# Designing a helical minibinder for a Ska2 domain protein

The binder covers a long, mostly helical surface where leucines, methionines and aromatic rings lie among glutamines and charged side chains. This surface belongs to a Ska2 N-terminal domain-containing protein from Cucujiformia, and the binder is an 86-residue miniprotein that lays two helices along it.

Target sequence: MKAEMEQAVEDLESKMKQTDERMDTLALQVSNIEDDLFSESGEQVEVNVLLKSVGEVRDNYQNLRKELMEVQDLQKQLSTSLHTQLTLMQTQFKMLKEKLPQPPKKQDGQASGNCRNGSATSDK

Starting binder: SLKEAIKDYKEWSEETSKELKEFKKEVKEVKKSIGDDEEAEEELEEFLERLEELSKQVTSSGAWYDELEDAFEHFEERLDVPEELN

Predicted structure:
């Protein structure tokens, strides 16, 4: 479970890096189109290429959001399992303490003569 | 939302790590107090190792969200840049 989670996060980070590189490419394409418009000899075909590139980036982003939600679901499953393990270990520790000699730090502190000696006269 | 889910897991990870830290401290104190019982000491040492592994898993399960949150905000900001093309 932990190893699967680490792999899923690494895969997601790699895909986010690829998408960021495509966004850099898109920004450059937008800049080139702006320069062409200023030169009057602008290329009308370049707008269609840009629109396609924007669409691809938006699709990649939506896929990344889906994958992030899957990672989140795995994380939730893992956290629930870990919390259950913590609760079990707390119970196990209490049982271990009861098996041991009394630890000196346990503060029942009011050891004020609970051993009554007054009832020892029933001998006879 | 994803941002709320990230915040919730970060809070859970921090609270649980703090709880584990206190638990480990308690286990170590009991281990010190038993000095002469080799069998009990071994049991507590194995228990402490399991507790340390659990603590590492809790910490690592939350650490990834800082990176994901930053990357996600980065993409949202960049996607808004081509708004002039709408």
């Amino acid at each position: 479970m932990k190893a699967e989670m680490e792999q899923a996060v690494e895969d997601l980070e790699s895909k986010m890096k690829q998408t960021d590189e495509r966004m850099d490419t898109l920004a450059l394409q937008v800049s080139n189109i702006e320069d062409d418009l200023f030169s009057e000899s602008g290329e009308q075909v370049e707008v269609n290429v840009l629109l396609k590139s924007v669409g691809e980036v938006r699709d990649n982003y939506q896929n990344l959001r889906k994958e992030l939600m899957e990672v989140q679901d795995l994380q939730k499953q893992l956290s629930t399992s870990l919390h259950t393990q913590l609760t079990l270990m707390q119970t196990q520790f209490k049982m271990l303490k009861e098996k041991l000699p009394q630890p000196p730090k346990k503060q029942d502190g009011q050891a004020s003569g609970n051993c009554r000696n007054g009832s020892a006269t029933s001998d006879k | 939302s994803l941002k709320e889910a990230i915040k919730d897991y970060k809070e859970w990870s921090e609270e649980t790590s703090k709880e584990l830290k206190e638990f480990k401290k308690e286990v170590k104190e009991v281990k010190k107090s038993i000095g002469d019982d080799e069998e009990a000491e071994e049991e507590l040492e194995e228990f402490l190792e399991r507790l340390e592994e659990l603590s590492k898993q809790v910490t690592s399960s939350g650490a990834w969200y800082d990176e994901l949150e930053d990357a996600f905000e980065h993409f949202e900001e960049r996607l808004d840049v081509p708004e002039e093309l709408n």

Every structure and binding outcome described here is computed rather than measured. Each design makes several changes to the running best, initially the starting binder, so an outcome belongs to the whole set.

## Contacts along both binder helices

Does the A5H, V30W, R50H design gain or lose affinity for the target?

Prediction: Neither; affinity stays about the same, and the starting binder remains the running best. In helix 1, His5 hydrogen-bonds to target Gln72, where alanine only rested, and Trp30 reaches beyond target Phe93 to Lys97, Leu100 and Pro104. In helix 2, His50 trades a hydrogen bond with target Gln92 for contact with Met89. The added contacts bring no clear advantage.

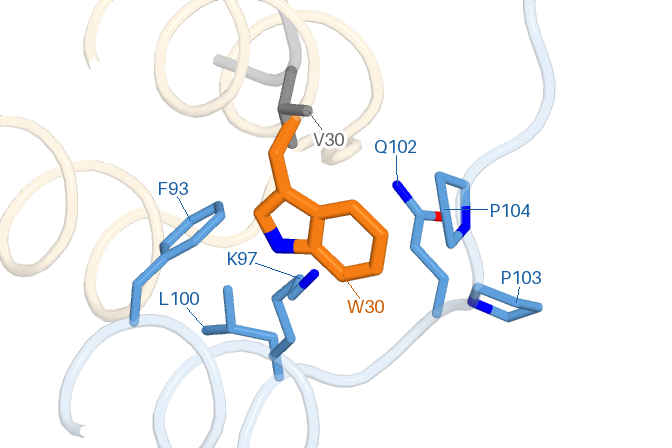
V30W, with the old binder laid onto the new pose, shows the old side chain in gray, the new in orange, and target residues including Phe93, Lys97 and Leu100 in blue. These views use one predicted model apiece and draw its polar contacts as dashes; the text counts only contacts that most of the models share.

How do L2V, L51Y and G62A look for binding?

Prediction: Very poor; binding deteriorates sharply. In the running best, binder Leu2 lies against target Leu68 and Met69, binder Leu51 meets target Met89, and binder Gly62 has no consistent partner. The variant cannot be placed reliably on the target, so its contacts offer no explanation.

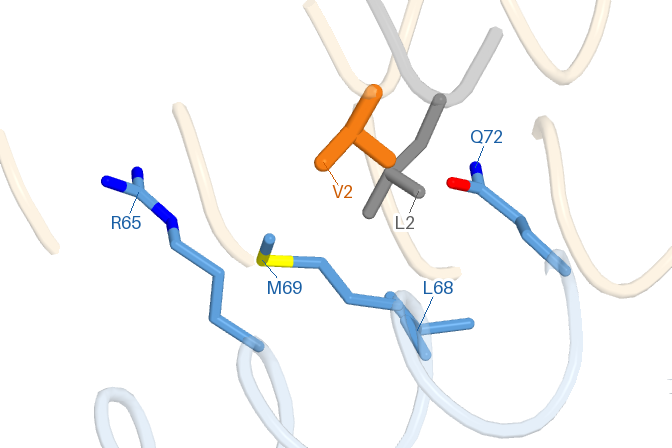
L2V is shown with target Arg65, Leu68, Met69 and Gln72.

Is binding preserved, improved or reduced following L54Q and F75A?

Prediction: Greatly reduced, with no dependable bound arrangement. Binder Leu54 normally touches target Gln85 and Leu86, while binder Phe75 fits among target Met16, Thr19, Tyr61 and Leu64. Making one polar and removing the other's ring probably costs hydrophobic burial at two separate points on helix 2.

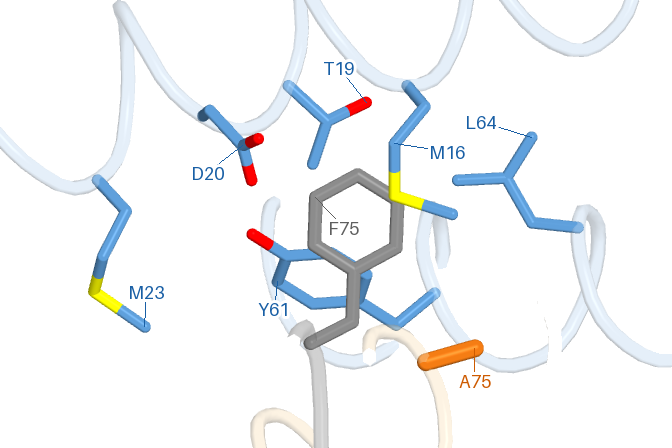
F75A is shown with target Met16, Thr19, Tyr61 and Leu64.

## The target's Phe93 and Asp20 patches

Could V27L, V30D and R78V weaken the interaction?

Prediction: Yes, probably severely, and no clear binding mode emerges. Binder Val27 and Val30 originally cover target Phe93, and binder Arg78 forms salt bridges with target Asp20 and Asp24 while touching Met23. Aspartate is a plausible misfit beside the Phe93 ring, though its effect is not isolated.

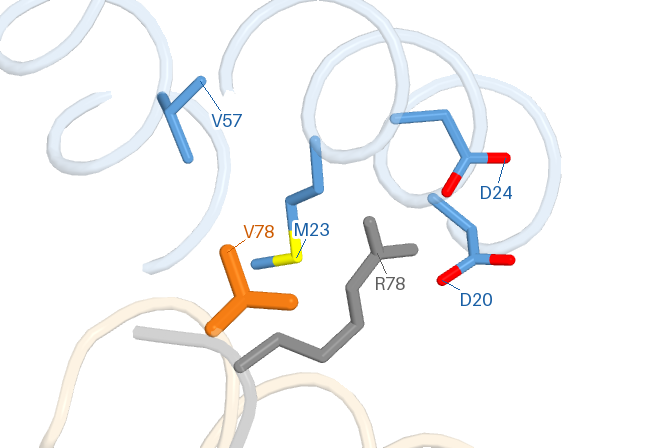
R78V, with the variant laid onto the earlier pose, is shown with target Asp20, Met23 and Asp24.

Does the I34M, L44K, R78K design gain or lose affinity compared with the running best?

Prediction: It loses a great deal, and its placement is uncertain. Binder Ile34 and Leu44 only graze the target beforehand, both at Leu100 and the latter also at Phe93 and Leu96. Position 78 keeps its positive charge, but Lys44 adds one near hydrophobic surface, which may disturb the interface or the binder's own packing.

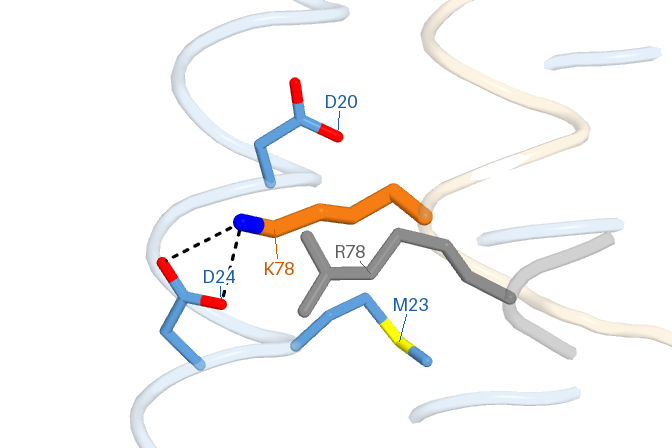
R78K is shown with target Asp20, Met23 and Asp24.

What is the outlook for binding with E26Y, Q57H and R78E?

Prediction: Poor; binding falls steeply, without a credible complex to inspect. The changes remove binder Glu26's salt bridge to target Lys97, replace the glutamine lying on target Leu82, and reverse the charge facing target Asp20 and Asp24. Which matters most is unresolved.

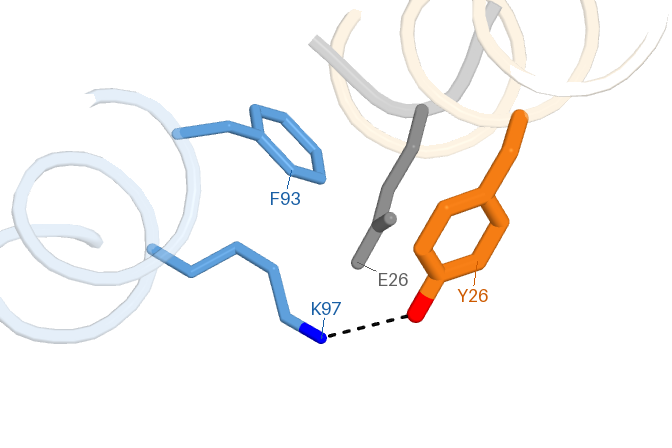
E26Y is shown with target Phe93 and Lys97.

## Along the target's long helix

Do V27A, A40V and S61T preserve, improve or reduce binding?

Prediction: They reduce it. Binder Ala27 still meets target Phe93, and position 40 stays peripheral. Binder Ser61 rested on target Leu78, whereas threonine only skims that area. Despite gains elsewhere, helix 1 loses contacts with target Gln72 and Gln75, suggesting a less snug fit.

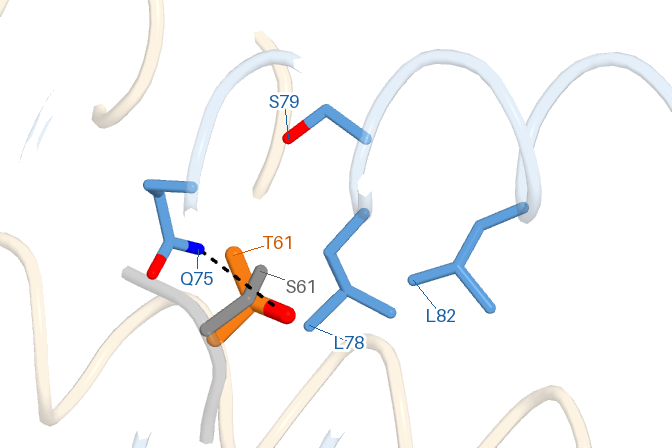
S61T is shown with target Gln75, Leu78, Ser79 and Leu82.

Could E19Q, F23Y and L68V loosen the binder's hold?

Prediction: Yes, they likely weaken it. Binder position 19 remains marginal. Binder Tyr23 hydrogen-bonds to the backbone of target Met89 and Gln90 but gives up phenylalanine's packing on Met89. Binder Val68 keeps target Leu68 and loses Leu12, and contacts elsewhere with target Leu82 and Met5 disappear. The new hydrogen bonds may not repay the cost of burying a hydroxyl.

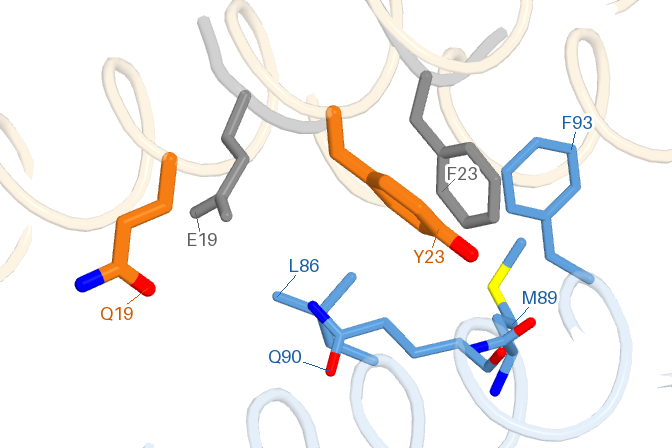
F23Y and E19Q are shown with target Leu86, Met89, Gln90 and Phe93.

## The binder's C-terminal end

Is affinity gained or lost with L68S and P82F?

Prediction: It is gained, and this design becomes the running best. Binder Ser68 exchanges packing on target Leu12 and Leu68 for a hydrogen bond to Glu13. Where binder Pro82 had no lasting contact, phenylalanine reaches target Met23, Leu26 and Val54. Covering this hydrophobic patch is a plausible source of the gain, although the serine may contribute.

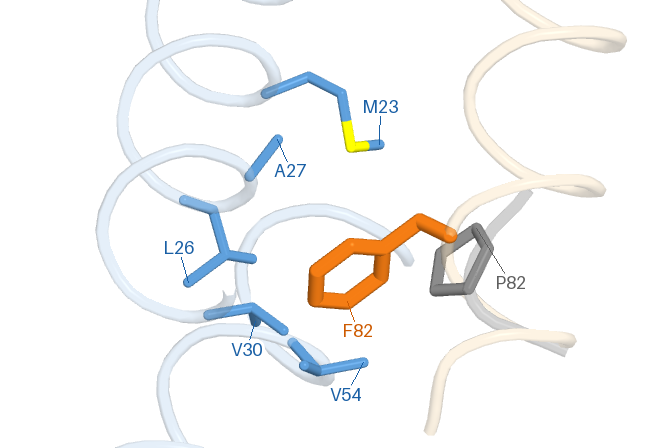
P82F is shown with target Met23, Leu26 and Val54.

How does binding look after R50N, R78E and E83D?

Prediction: Promising; binding improves, and all three changes carry forward. Binder Asn50 loses the hydrogen bond to target Gln92 and most contact with Met89. Binder Glu78 keeps target Met23 but forfeits both aspartate salt bridges, while binder Asp83 retains the bridge to target Arg58. New packing elsewhere, on target Leu12, Met23 and Val30, may compensate. Arg78 is evidently dispensable in this version of the binder.

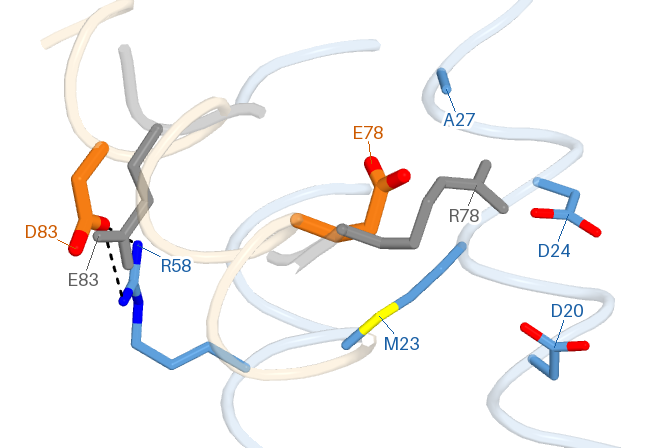
R78E and E83D are shown with target Asp20, Met23, Asp24 and Arg58.

## The central stretch of binder helix 2

Is binding preserved, improved or reduced following S13N, F47M and W64L?

Prediction: Sharply reduced. Binder position 13 has no regular partner either way. Binder Met47 keeps target Gln92 but loses the ring's contacts with Met89 and Phe93. Binder Trp64 spanned target residues including Met5, Val9, Leu12, Leu68 and Gln75, whereas leucine here reaches only Val9. Thinning both contact patches at once may explain the drop.

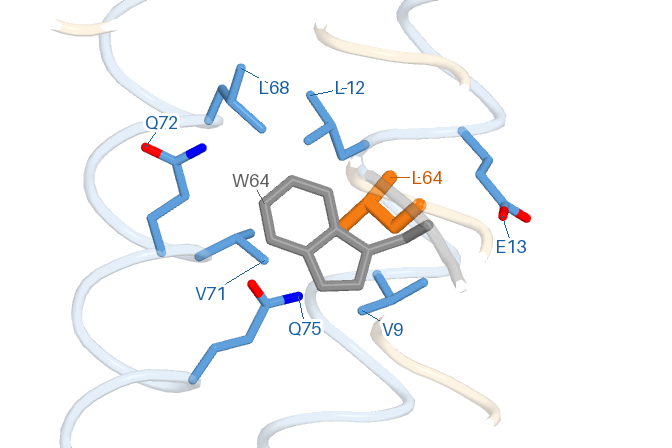
W64L is shown with target Val9, Leu12, Leu68 and Gln75.

Could L2M, L54M and F72Y weaken the interaction?

Prediction: Yes, likely by a wide margin. Both methionines add a target neighbor, Gln72 for binder Met2 and Met89 for binder Met54. However, binder Phe72 sat among target Met16, Tyr61, Leu64, Arg65 and Leu68, and tyrosine retains only Leu68. Its hydroxyl may suit this largely nonpolar site badly. Contacts elsewhere with target Leu82 and Leu86 are also lost.

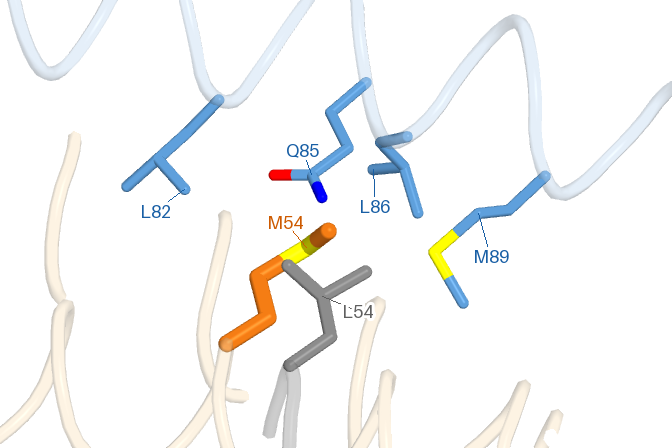
L54M is shown with target Leu82, Gln85, Leu86 and Met89.

Does the W12F, S61I, A71I design gain or lose affinity?

Prediction: It loses affinity. Binder Phe12 keeps target Ser79 and swaps Leu82 for His83. Binder Ile61 replaces a hydrogen bond to target Gln75 with packing on Leu78, Ser79 and Leu82. Binder Ile71 meets target Met23, whereas alanine brushed Met16. The whole binder shifts, perhaps to accommodate the extra bulk on helix 2.

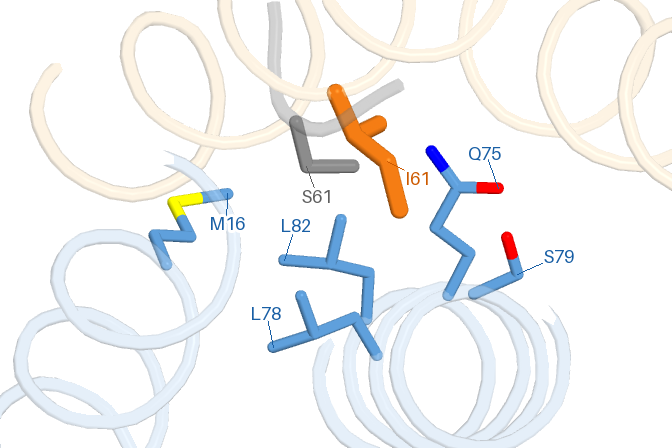
S61I, with the old binder laid onto the new pose, is shown with target Gln75, Leu78, Ser79 and Leu82.

How do L2R, W64L and A71I look for binding?

Prediction: Favorable; binding improves, making this the running best. Binder Arg2 hydrogen-bonds to target Gln72, replacing leucine's contact with target Leu68. Binder Leu64 settles on target Met5, Glu6 and Val9, a smaller footprint than tryptophan's. Binder Ile71 lies against target Glu13 and Leu68, possibly making up for what the other two vacate. W64L and A71I each appeared in a losing design, so their value seems to depend on the accompanying changes.

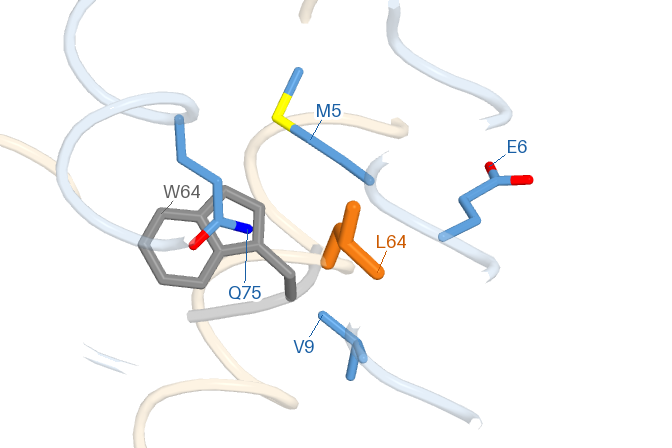
W64L, with the old binder laid onto the new pose, is shown with target Met5, Glu6, Val9 and Gln75.

## The target's Tyr61 patch and its surroundings

Do R2Q, F75P and L79R leave binding preserved, improved or reduced?

Prediction: Much reduced. Binder Gln2 loses the hydrogen bond to target Gln72. Binder Phe75 and Leu79 together covered target Met16, Tyr61, Gln62, Leu64, Arg65 and Leu68, but their replacements scarcely reach Tyr61. Proline probably distorts the helix as well as removing a ring, and arginine brings a like charge toward target Arg65.

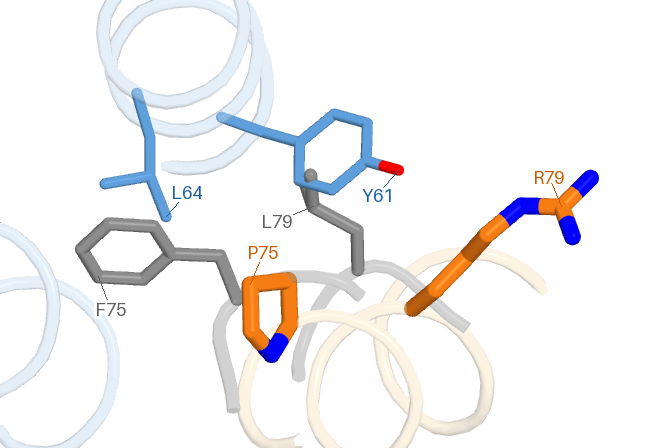
F75P and L79R, with the old binder laid onto the new pose, are shown with target Tyr61 and Leu64.

Might E43D, E69G and L79D weaken binding?

Prediction: Yes, and probably severely. Binder position 43 stays at the fringe, near target Leu96 and Lys99. Binder Gly69 drops a hydrogen bond to target Gln72 and may loosen the helix. Binder Asp79 keeps none of leucine's contacts with target Tyr61, Gln62 and Arg65, consistent with a site that prefers a nonpolar side chain.

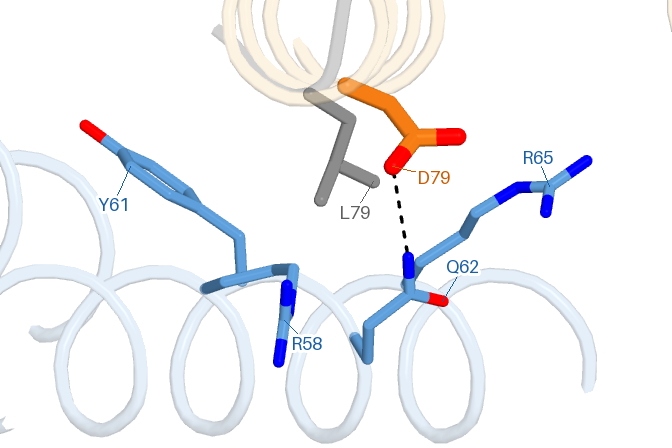
L79D is shown with target Arg58, Tyr61, Gln62 and Arg65.

Does affinity rise or fall with F23I, V30E and L79E?

Prediction: It falls steeply. Binder Ile23 retains target Gln90 but loses Leu86, Met89 and Phe93. Binder Glu30 leaves target Phe93 for Lys97 and Leu100, and binder Glu26 loses its salt bridge. Binder Glu79, like aspartate, finds no stable partner. Hydrophobic coverage thus shrinks at both ends of the interface, a likely cause.

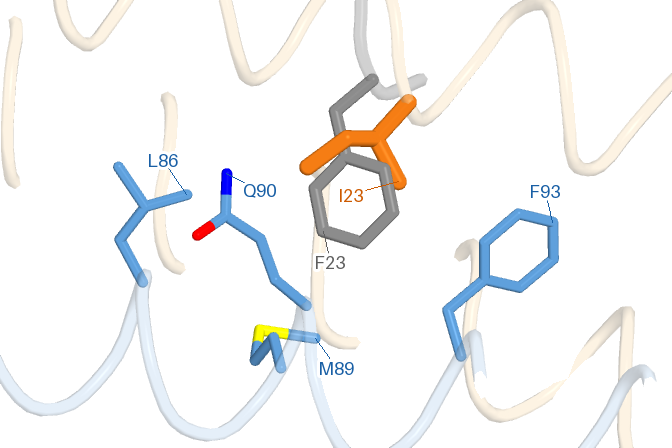
F23I is shown with target Leu86, Met89, Gln90 and Phe93.

How does binding fare with S61T, E69H and H74R?

Prediction: Badly; it deteriorates greatly. Binder Thr61 sits closer against target Leu78 and Leu82 than serine did, but binder Leu54 and Val58 lose that same Leu82, possibly through crowding. Binder His69 gives up the hydrogen bond to target Gln72. Binder Arg74 loses histidine's packing on target Met16 and hydrogen bond to Asp20, despite a charge that might seem to suit aspartate.

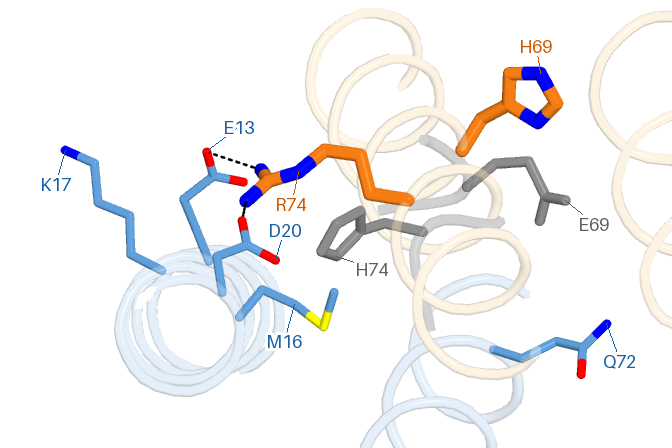
H74R and E69H are shown with target Glu13, Met16, Asp20 and Gln72.

## The whole interface

Which design is best overall?

It is the one completed by L2R, W64L and A71I, which also carries L68S, P82F, R50N, R78E and E83D. It is predicted to bind far better than the starting binder, with a confidently modelled interface.

Final binder: SRKEAIKDYKEWSEETSKELKEFKKEVKEVKKSIGDDEEAEEELEEFLENLEELSKQVTSSGALYDESEDIFEHFEEELDVFDELN

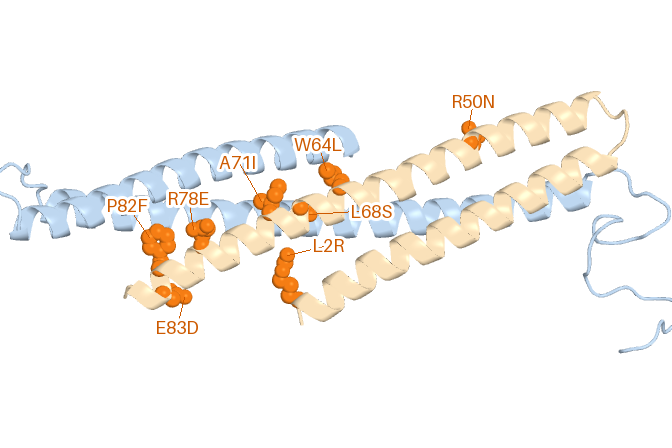
The final complex has the target in pale blue, the binder in pale orange, and side chains that differ from the start as orange spheres.

What does this target want from a binder?

The predictions favor hydrophobic coverage along the whole site. At one end, binder Phe23 and Phe47 meet target Met89 and Phe93, supported by binder Val27, Val30 and a salt bridge from Glu26 to target Lys97. In the middle, binder Trp12, Leu54 and Val58 gather around target Leu82. At the other end, binder Phe72, Phe75 and Leu79 cover the target from Tyr61 to Met69, and binder Phe82 extends onto target Met23 and Val54.

They also favor aliphatic side chains at binder positions 64 and 71 in combination with Arg2, and well-placed polar groups: binder Arg2, Ser68 and Glu69 around target Gln72, and binder His74 at target Asp20. Charge matching alone is a weak guide, since binder Glu78 is tolerated beside that same aspartate.

Although no change is tested alone, the predictions argue against charge at binder position 79, acids at 30, side chains larger than serine at 61, and replacing Leu54 or the interface phenylalanines, even with residues as similar as methionine and tyrosine.